# Mutating a helical minibinder against a Nostocales response regulator

The target was a two-component system response regulator from Nostocales, possibly just one domain of the protein. The binder was a helical minibinder of 70 residues.

Target sequence: MFNNSLLQPHDSCCQKIKRILIVEDDKINRMLLSDYLKYFGYNVLSFPDGENFIFNIKSFNPDLILLDLKLPDIDGYYLLQQVKQHPSCHNIPIIVVSGFAFEIDKEKAIKLGASDYFVKPINLNLLTIAIAKELAYAHI

Starting binder sequence: QNDDEEIEAFIKEYFAQNGGFDSEIVEMFIKIFKRLLKRSDKEEVYRALYEQMRFFVAQERRRRRRRRRQ

Predicted structure:
């Protein structure tokens, strides 16, 4: 879905606009992620923390979540668990984006149900491919 | 205003000096980072810009090496 077409407009009248929720405390990373994904045609909503996380998920109804593990007030692993144990939200794919680069951090996130794990600084090109992959599977 | 022209020229020059890129990629960077510059510290925006341009250049060089082998 997002090969060469990631850099070219698609005929959006044939596809439903996918919704991405972002939780990222760093202002530059949050704005960059949001603006980049909006450029590729996603409907994006972002938050700087995990306050009201489940409420925001239910209110926005995202197709995919980008979640930072290090947040100012809450453990991002706890937020990941919240979603994956929630009866209404557990099927939403979550891609983790984190400054934690050790394999044990990735293994923990995957065991808790994360679909993928990206280490900061974020390679936006590769992230977009991963998002497209997860969103394609959500239709099956 | 002058910051917008400066960052646009910087992006164009960087990609031109690093193997050339499709105008769509260059215009995408210009659009995104001009918006960030209006909302964020100039130094932080340029740091993030450098990081992303380096990623795109590295990925393109890898892709070009693969094509030459095939």
């Amino acid at each position: 879905m997002f090969n060469n077409s990631l850099l070219q407009p698609h005929d959006s009248c044939c596809q439903k606009i996918k919704r991405i929720l972002i939780v990222e405390d760093d202002k530059i990373n949050r704005m960059l992620l949001s603006d980049y994904l909006k450029y590729f045609g996603y409907n994006v909503l972002s938050f700087p923390d995990g306050e009201n996380f489940i409420f925001n998920i239910k209110s926005f109804n995202p197709d995919l979540i980008l979640l930072d593990l290090k947040l100012p007030d809450i453990d991002g692993y706890y937020l990941l668990q919240q979603v994956k144990q929630h009866p209404s939200c557990h099927n939403i794919p979550i891609i983790v984006v984190s400054g934690f680069a050790f394999e044990i951090d990735k293994e923990k996130a995957i065991k808790l149900g994360a679909s993928d794990y990206f280490v900061k600084p974020i390679n936006l090109n590769l992230l977009t491919i991963a998002i497209a992959k997860e969103l394609a599977y959500a239709h099956i | 205003q002058n910051d917008d022209e400066e960052i646009e020229a910087f992006i164009k020059e960087y990609f031109a000096q690093n193997g050339g890129f499709d105008s769509e990629i260059v215009e995408m960077f210009i659009k995104i980072f001009k918006r960030l510059l209006k909302r964020s510290d100039k130094e932080e925006v340029y740091r993030a810009l450098y990081e992303q341009m380096r990623f795109f250049v590295a990925q393109e060089r890898r892709r070009r090496r693969r094509r030459r082998r095939q």

The site on the target combined a helical stretch (K27, I28, M31, L32, D35, Y36, Y39 and F40) with a loop (P121, I122 and N123) leading into the helical L124, N125 and L126. The binder's helix 2 lay along the first region, while its helix 3 mainly faced the second.

Every structure and binding outcome described here was computed, and none was measured. Each mutant was built on the best design so far, called the reference, and compared with it. Mutations always refer to the binder.

## F33V/R39F

Placing F33V/R39F in the starting design shifted predicted binding unfavorably, so the reference was unchanged. Both positions were in helix 2. Binder F33 had packed against target L32, whereas the shorter valine found no lasting partner.

At binder position 39, phenylalanine kept the backbone hydrogen bond to target K27 and the packing on target M31, but could not replace arginine's salt bridge to target D35. Elsewhere, binder K31 left target Y39, binder E24 hydrogen-bonded to that tyrosine's backbone, and binder R35 packed against target D35. Either mutation could have caused the decline.

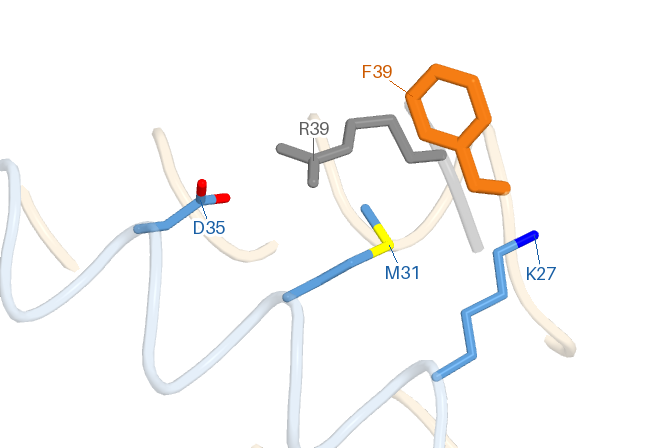
R39F beside target K27, M31 and D35, with the old side chain in gray, the new one in orange and the target's residues in blue. In every panel, a dashed line is a polar contact in that particular model; only those that persist from model to model count as bonds in the text.

## Q52S/F55K

Per the model, binding after Q52S/F55K moved sharply downward, and the pair was discarded. In helix 3, binder Q52 had hydrogen-bonded to the backbone of target I122 and L124, while binder F55 had covered target P121, I122 and N123.

The mutant could not be placed reliably on the target. Serine was probably too short to reach that backbone, and lysine lacked a flat ring to lay over the loop, but their effects could not be separated.

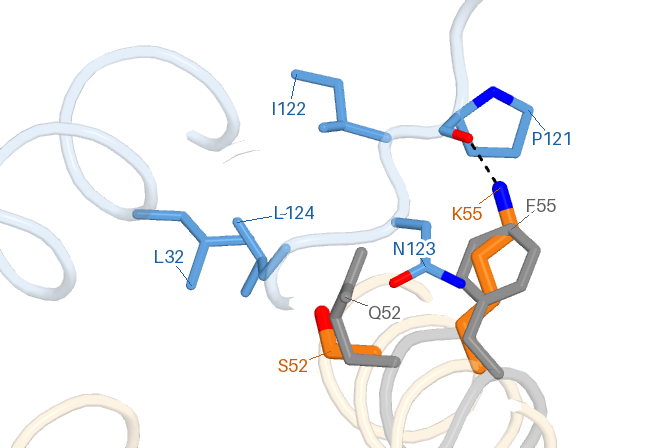
Q52S and F55K with target L32, P121, I122, N123 and L124.

## E27K/M28A

Predicted binding strength for E27K/M28A seemed higher than for the starting design, making this mutant the new reference. In helix 2, binder E27 had no persistent contact, and the lysine replacing it only grazed target Y39. Binder M28 had packed against target Y36, Y39 and F40, and alanine retained Y39 and F40.

New contacts appeared elsewhere: binder E24 hydrogen-bonded to target Y39, binder F56 reached target L124, and binder Q59 packed on target N125. A smaller residue against the aromatic patch may have let the helices settle better, although the charge reversal could also have contributed.

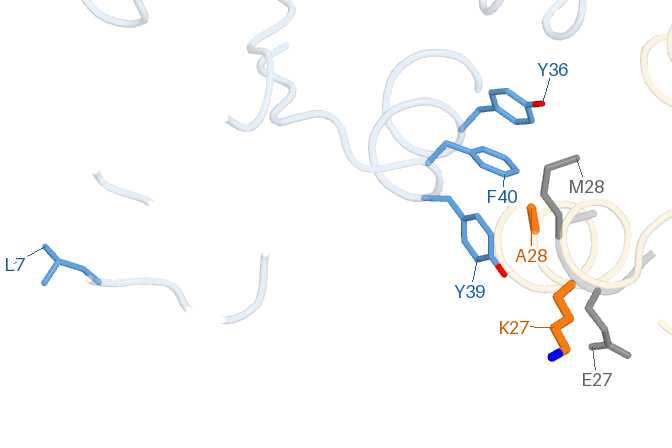
E27K and M28A with target L7, Y36, Y39 and F40.

## L36N

Introducing L36N shifted predicted binding very unfavorably, and it was dropped. Binder L36, in helix 2, had rested on target M31, while the asparagine mutant had no dependable bound structure. Asparagine is close to leucine in size, so the likely problems were a polar amide against a greasy surface and a weaker preference for helices.

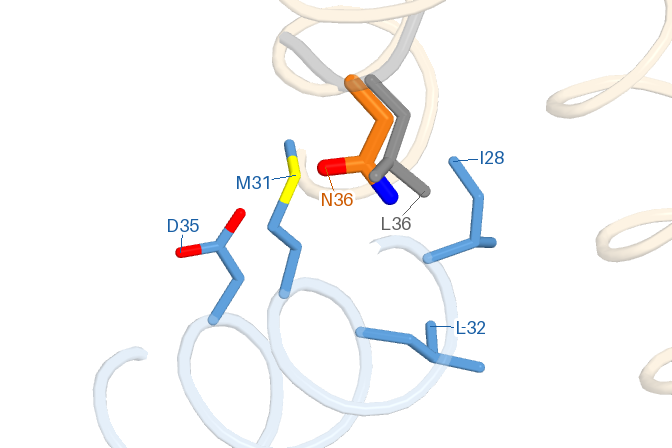
L36N near target I28, M31, L32 and D35.

## L36R

Modelled binding after L36R fell steeply, leaving the reference in place. Leucine's packing on target M31 again gave way to an uncertain binding mode. Arginine suits helices well, which suggested that helix preference was not the whole story here. Its long, charged side chain probably fitted poorly among the target's hydrophobic residues.

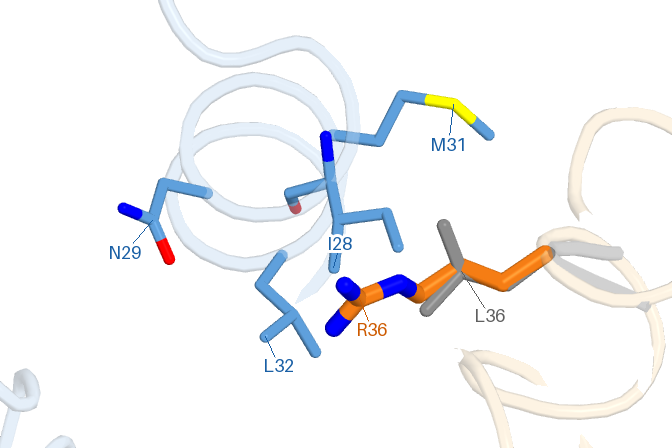
L36R laid onto the earlier design's pose, with target I28, N29, M31 and L32.

## F56Q

The F56Q mutant was predicted to bind more weakly than the reference and was not kept. From helix 3, binder F56 had bridged both parts of the site by packing on target Y36, L124 and N125.

Glutamine hydrogen-bonded to target Y36 and stayed against N125, but lost L124. Binder E24 also picked up packing on target Y39. The new hydrogen bond apparently did not repay the loss of a broad hydrophobic ring.

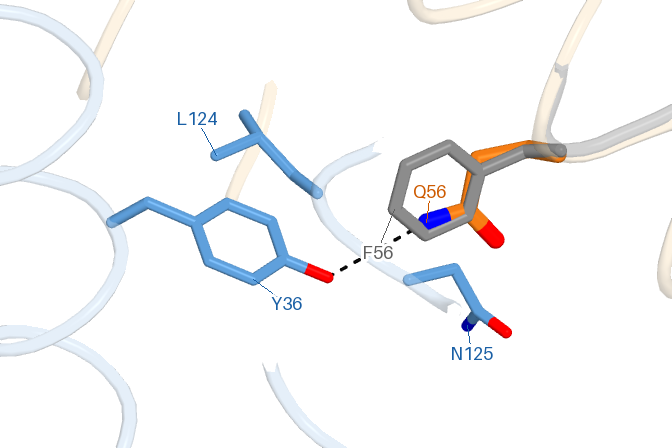
F56Q with target Y36, L124 and N125.

## A28V/L36V

Putting A28V/L36V into the reference caused a large unfavorable shift in computed binding, so neither was carried forward. Binder A28 had touched target Y39 and F40, but valine held only Y39. Binder V36 kept leucine's contact with target M31 and added target L32.

Farther away, binder E24 lost its hydrogen bond to target Y39, and binder F56 came off target Y36 and L124. Valine branches close to the backbone and is less comfortable in helices, so the pair may have disturbed how helix 2 sat and loosened the wider interface.

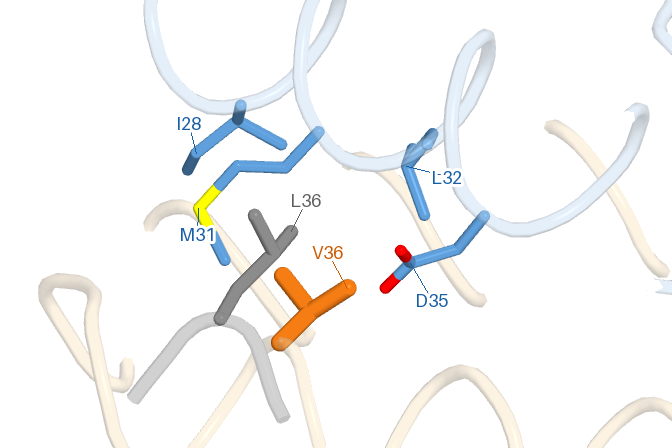
L36V with target I28, M31, L32 and D35.

## Q52F/F56N

According to the model, binding after Q52F/F56N dropped far below the reference, and the mutant was rejected. No trustworthy complex emerged. A phenylalanine side chain could not reproduce the hydrogen bonds from binder Q52 to the backbone of target I122 and L124. Asparagine, meanwhile, offered little to replace binder F56 against target Y36, L124 and N125. Either mismatch may have been enough.

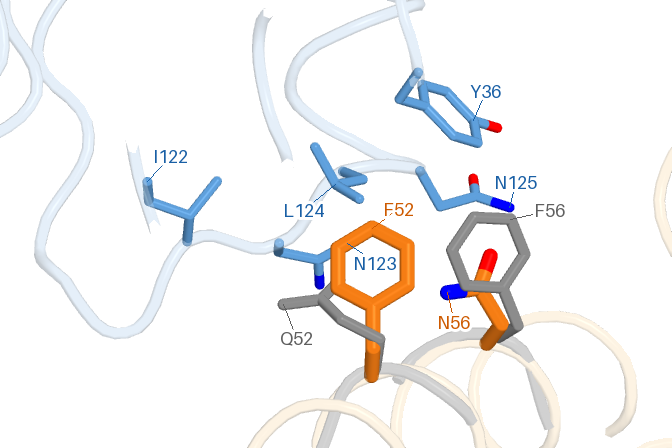
Q52F and F56N laid onto the earlier design's pose, with target Y36, I122, N123, L124 and N125.

## L36A

Predicted binding for L36A seemed weaker than for the reference, which stayed as it was. Alanine still touched target M31, as leucine had, and binder R39 gained a salt bridge to target D35.

The loss was milder than with asparagine or arginine. This suggested that the position tolerated a small nonpolar residue better than a polar one, while leucine filled the space more completely.

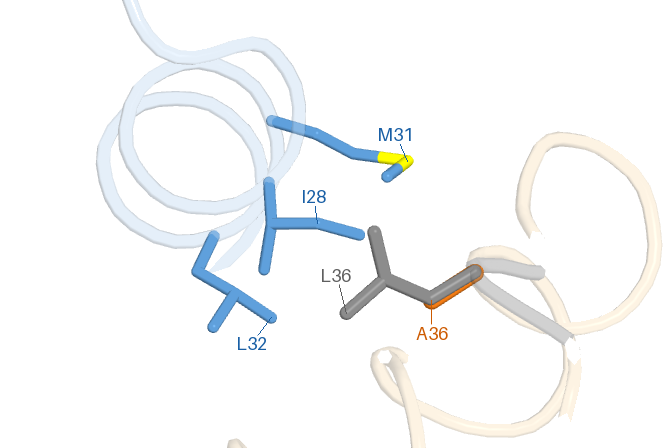
L36A with target I28, M31 and L32.

## A28P/F56V

Adding A28P/F56V moved predicted binding in the unfavorable direction, and the pair was set aside. Proline kept alanine's contacts with target Y39 and F40, but valine held none of the partners of binder F56 (target Y36, L124 and N125).

Binder I32 gained target Y39, while binder E24 lost its hydrogen bond there and binder Q59 left target N125. Valine's short reach was a plausible cause, though proline may also have strained helix 2.

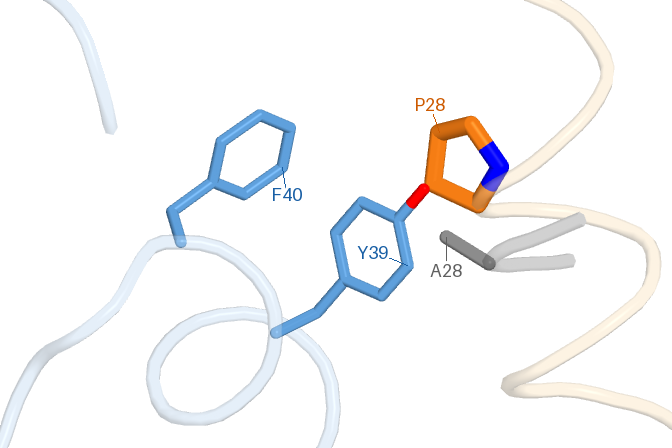
A28P with target Y39 and F40.

## F33L

The model put binding after F33L far below the reference, so phenylalanine stayed. Binder F33 had packed on target L32, and with leucine the binder's placement became unreliable.

That contact alone hardly explained such a large effect, especially since the earlier mutant containing F33V had suffered less. The ring may also have supported the binder's own fold.

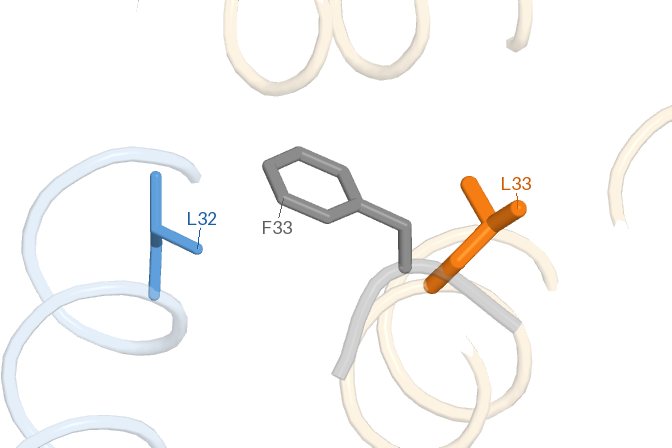
F33L with target L32.

## E44F

Computed binding strength for E44F seemed about level with the reference, and the mutation was not adopted. Binder E44, in helix 3, had only brushed target I28, whereas phenylalanine packed against it. Binder I25 also gained contact with target F40. The added packing brought no clear benefit, perhaps because position 44 lay at the exposed rim of the interface.

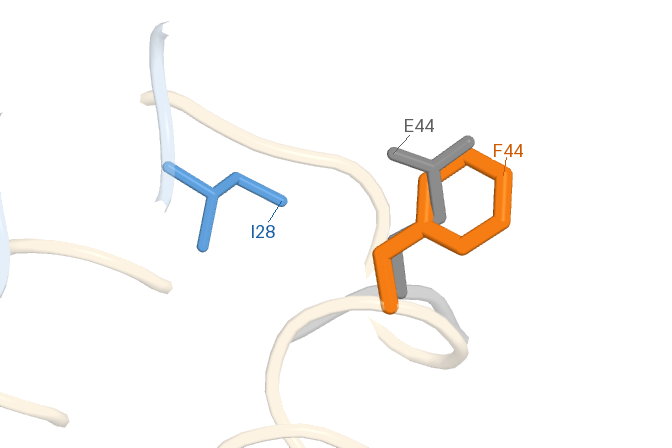
E44F with target I28.

## F56E

Placed in the reference, F56E shifted predicted binding strongly for the worse and was discarded. Glutamate traded the ring's packing on target Y36, L124 and N125 for a hydrogen bond to the L124 backbone.

Its neighbors suffered too: binder Q52 lost its own bond to that backbone, binder E51 left target P121, and binder Q59 left target N125. The drop exceeded that of the similarly shaped glutamine, suggesting an extra cost for putting a charge in this hydrophobic spot.

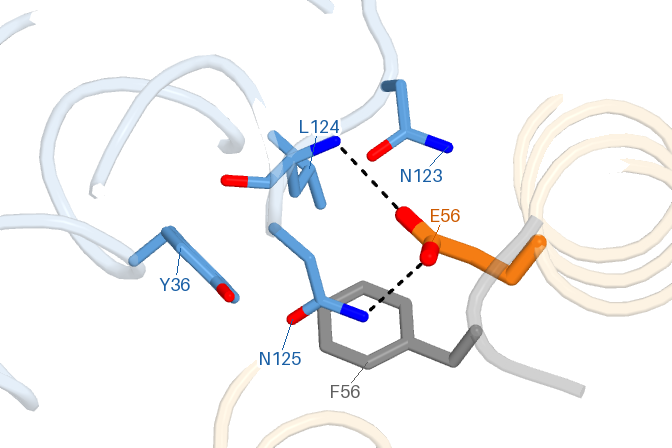
F56E with target Y36, N123, L124 and N125.

## A28V

Per the model, binding after A28V alone moved downward, so alanine remained. Valine packed on target Y36 and Y39 in place of Y39 and F40, and binder Q59 lost touch with target N125 and L126. Extra bulk at position 28 may have tilted the binder enough to lift helix 3.

The decline was smaller than for A28V/L36V, implying that L36V had added to the damage in that pair.

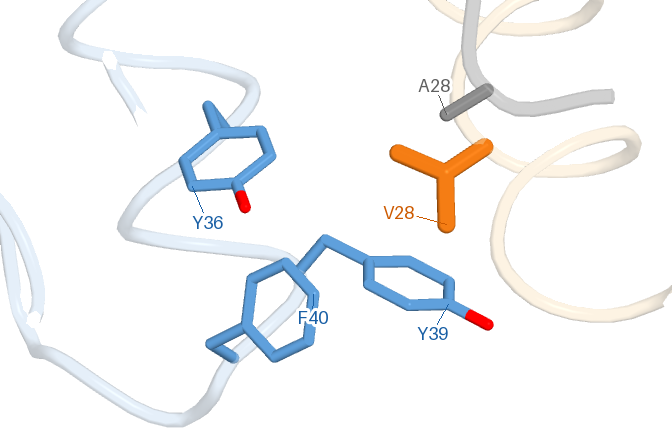
A28V with target Y36, Y39 and F40.

## Q59D

Predicted binding strength for Q59D seemed higher than for the reference, and this mutant took its place. Binder Q59, in helix 3, had simply packed against target N125 and L126. Aspartate kept the L126 contact and formed hydrogen bonds to target N123 and N125.

A short carboxylate is a good acceptor for amide hydrogens, which likely suited these asparagines. Because it was the only mutation, the gain could be assigned to Q59D.

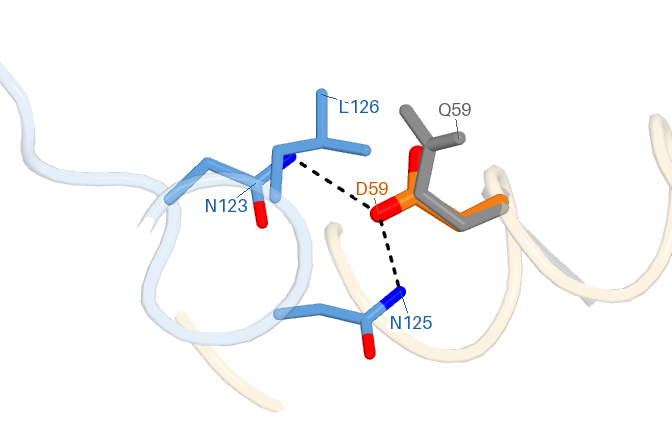
Q59D with target N123, N125 and L126, the old binder laid onto the new pose.

## E24A/F55K

Bringing E24A/F55K into the new reference shifted modelled binding very unfavorably, and neither was retained. Alanine gave up the hydrogen bond from binder E24 to target Y39 and only skimmed that residue. Lysine kept the contacts of binder F55 with target P121 and N123 but lost I122.

Binder D59 also lost its hydrogen bond to target N125 and its packing on L126, and binder S40 left target I28. Both mutants containing F55K fared very poorly, which cast suspicion on it, although it was never tested alone.

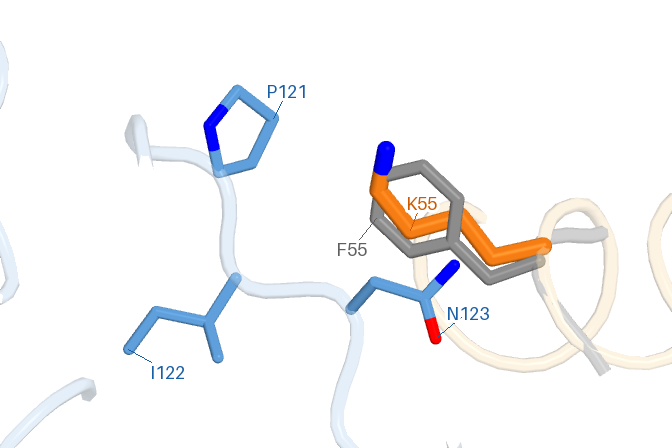
F55K with target P121, I122 and N123.

## I7V

In the model, binding after I7V moved neither clearly up nor down, and the reference was kept. Binder position 7 sat in helix 1, where neither isoleucine nor valine made lasting contact with the target. Removing a methyl group away from the interface apparently mattered little.

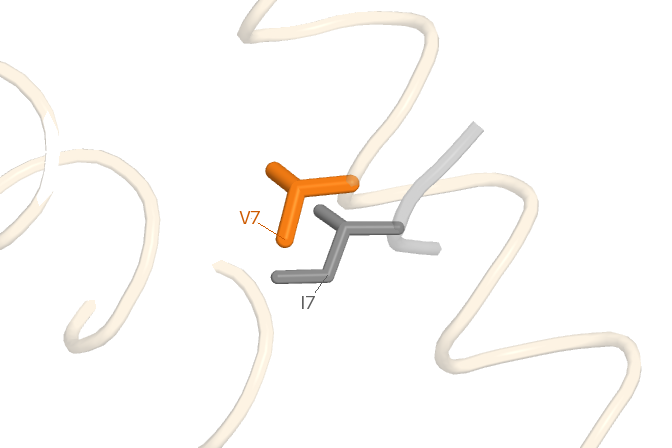
I7V, with no target residue close enough to be drawn.

## The final design

The best design overall carried E27K/M28A/Q59D. It was predicted to bind far better than the starting design, with a confidently modelled interface.

Final binder sequence: QNDDEEIEAFIKEYFAQNGGFDSEIVKAFIKIFKRLLKRSDKEEVYRALYEQMRFFVADERRRRRRRRRQ

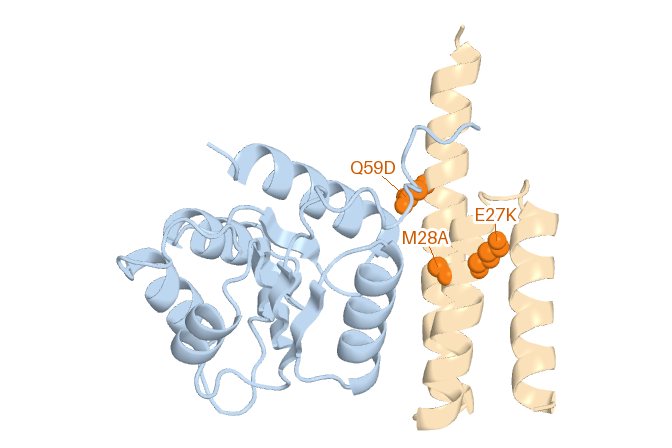
The whole final complex, with the target in pale blue, the binder in pale orange and the side chains that differ from the start as orange spheres.

## What this target wanted from a binder

Along helix 2, the predictions favored leucine at binder position 36 against target M31 and phenylalanine at 33 against target L32. Alanine at 28 suited target Y39 and F40 better than valine, though its original gain was shared with E27K. Binder E24 hydrogen-bonded to target Y39 and binder R35 paired with target D35, but neither contribution was isolated.

Along helix 3, they favored phenylalanine at binder position 56 to span target Y36 and L124, and aspartate at 59 to hydrogen-bond with target N123 and N125. They also supported keeping binder Q52 against the target's backbone and binder F55 over target P121 to N123, although that evidence came only from double mutants.

The predictions argued against polar, charged or smaller residues at binder positions 36 and 56, and against replacing the ring at 33. Extra hydrophobic bulk at 44 offered no clear gain. The computed preference was to preserve the hydrophobic center and add hydrogen bonds at its polar edge.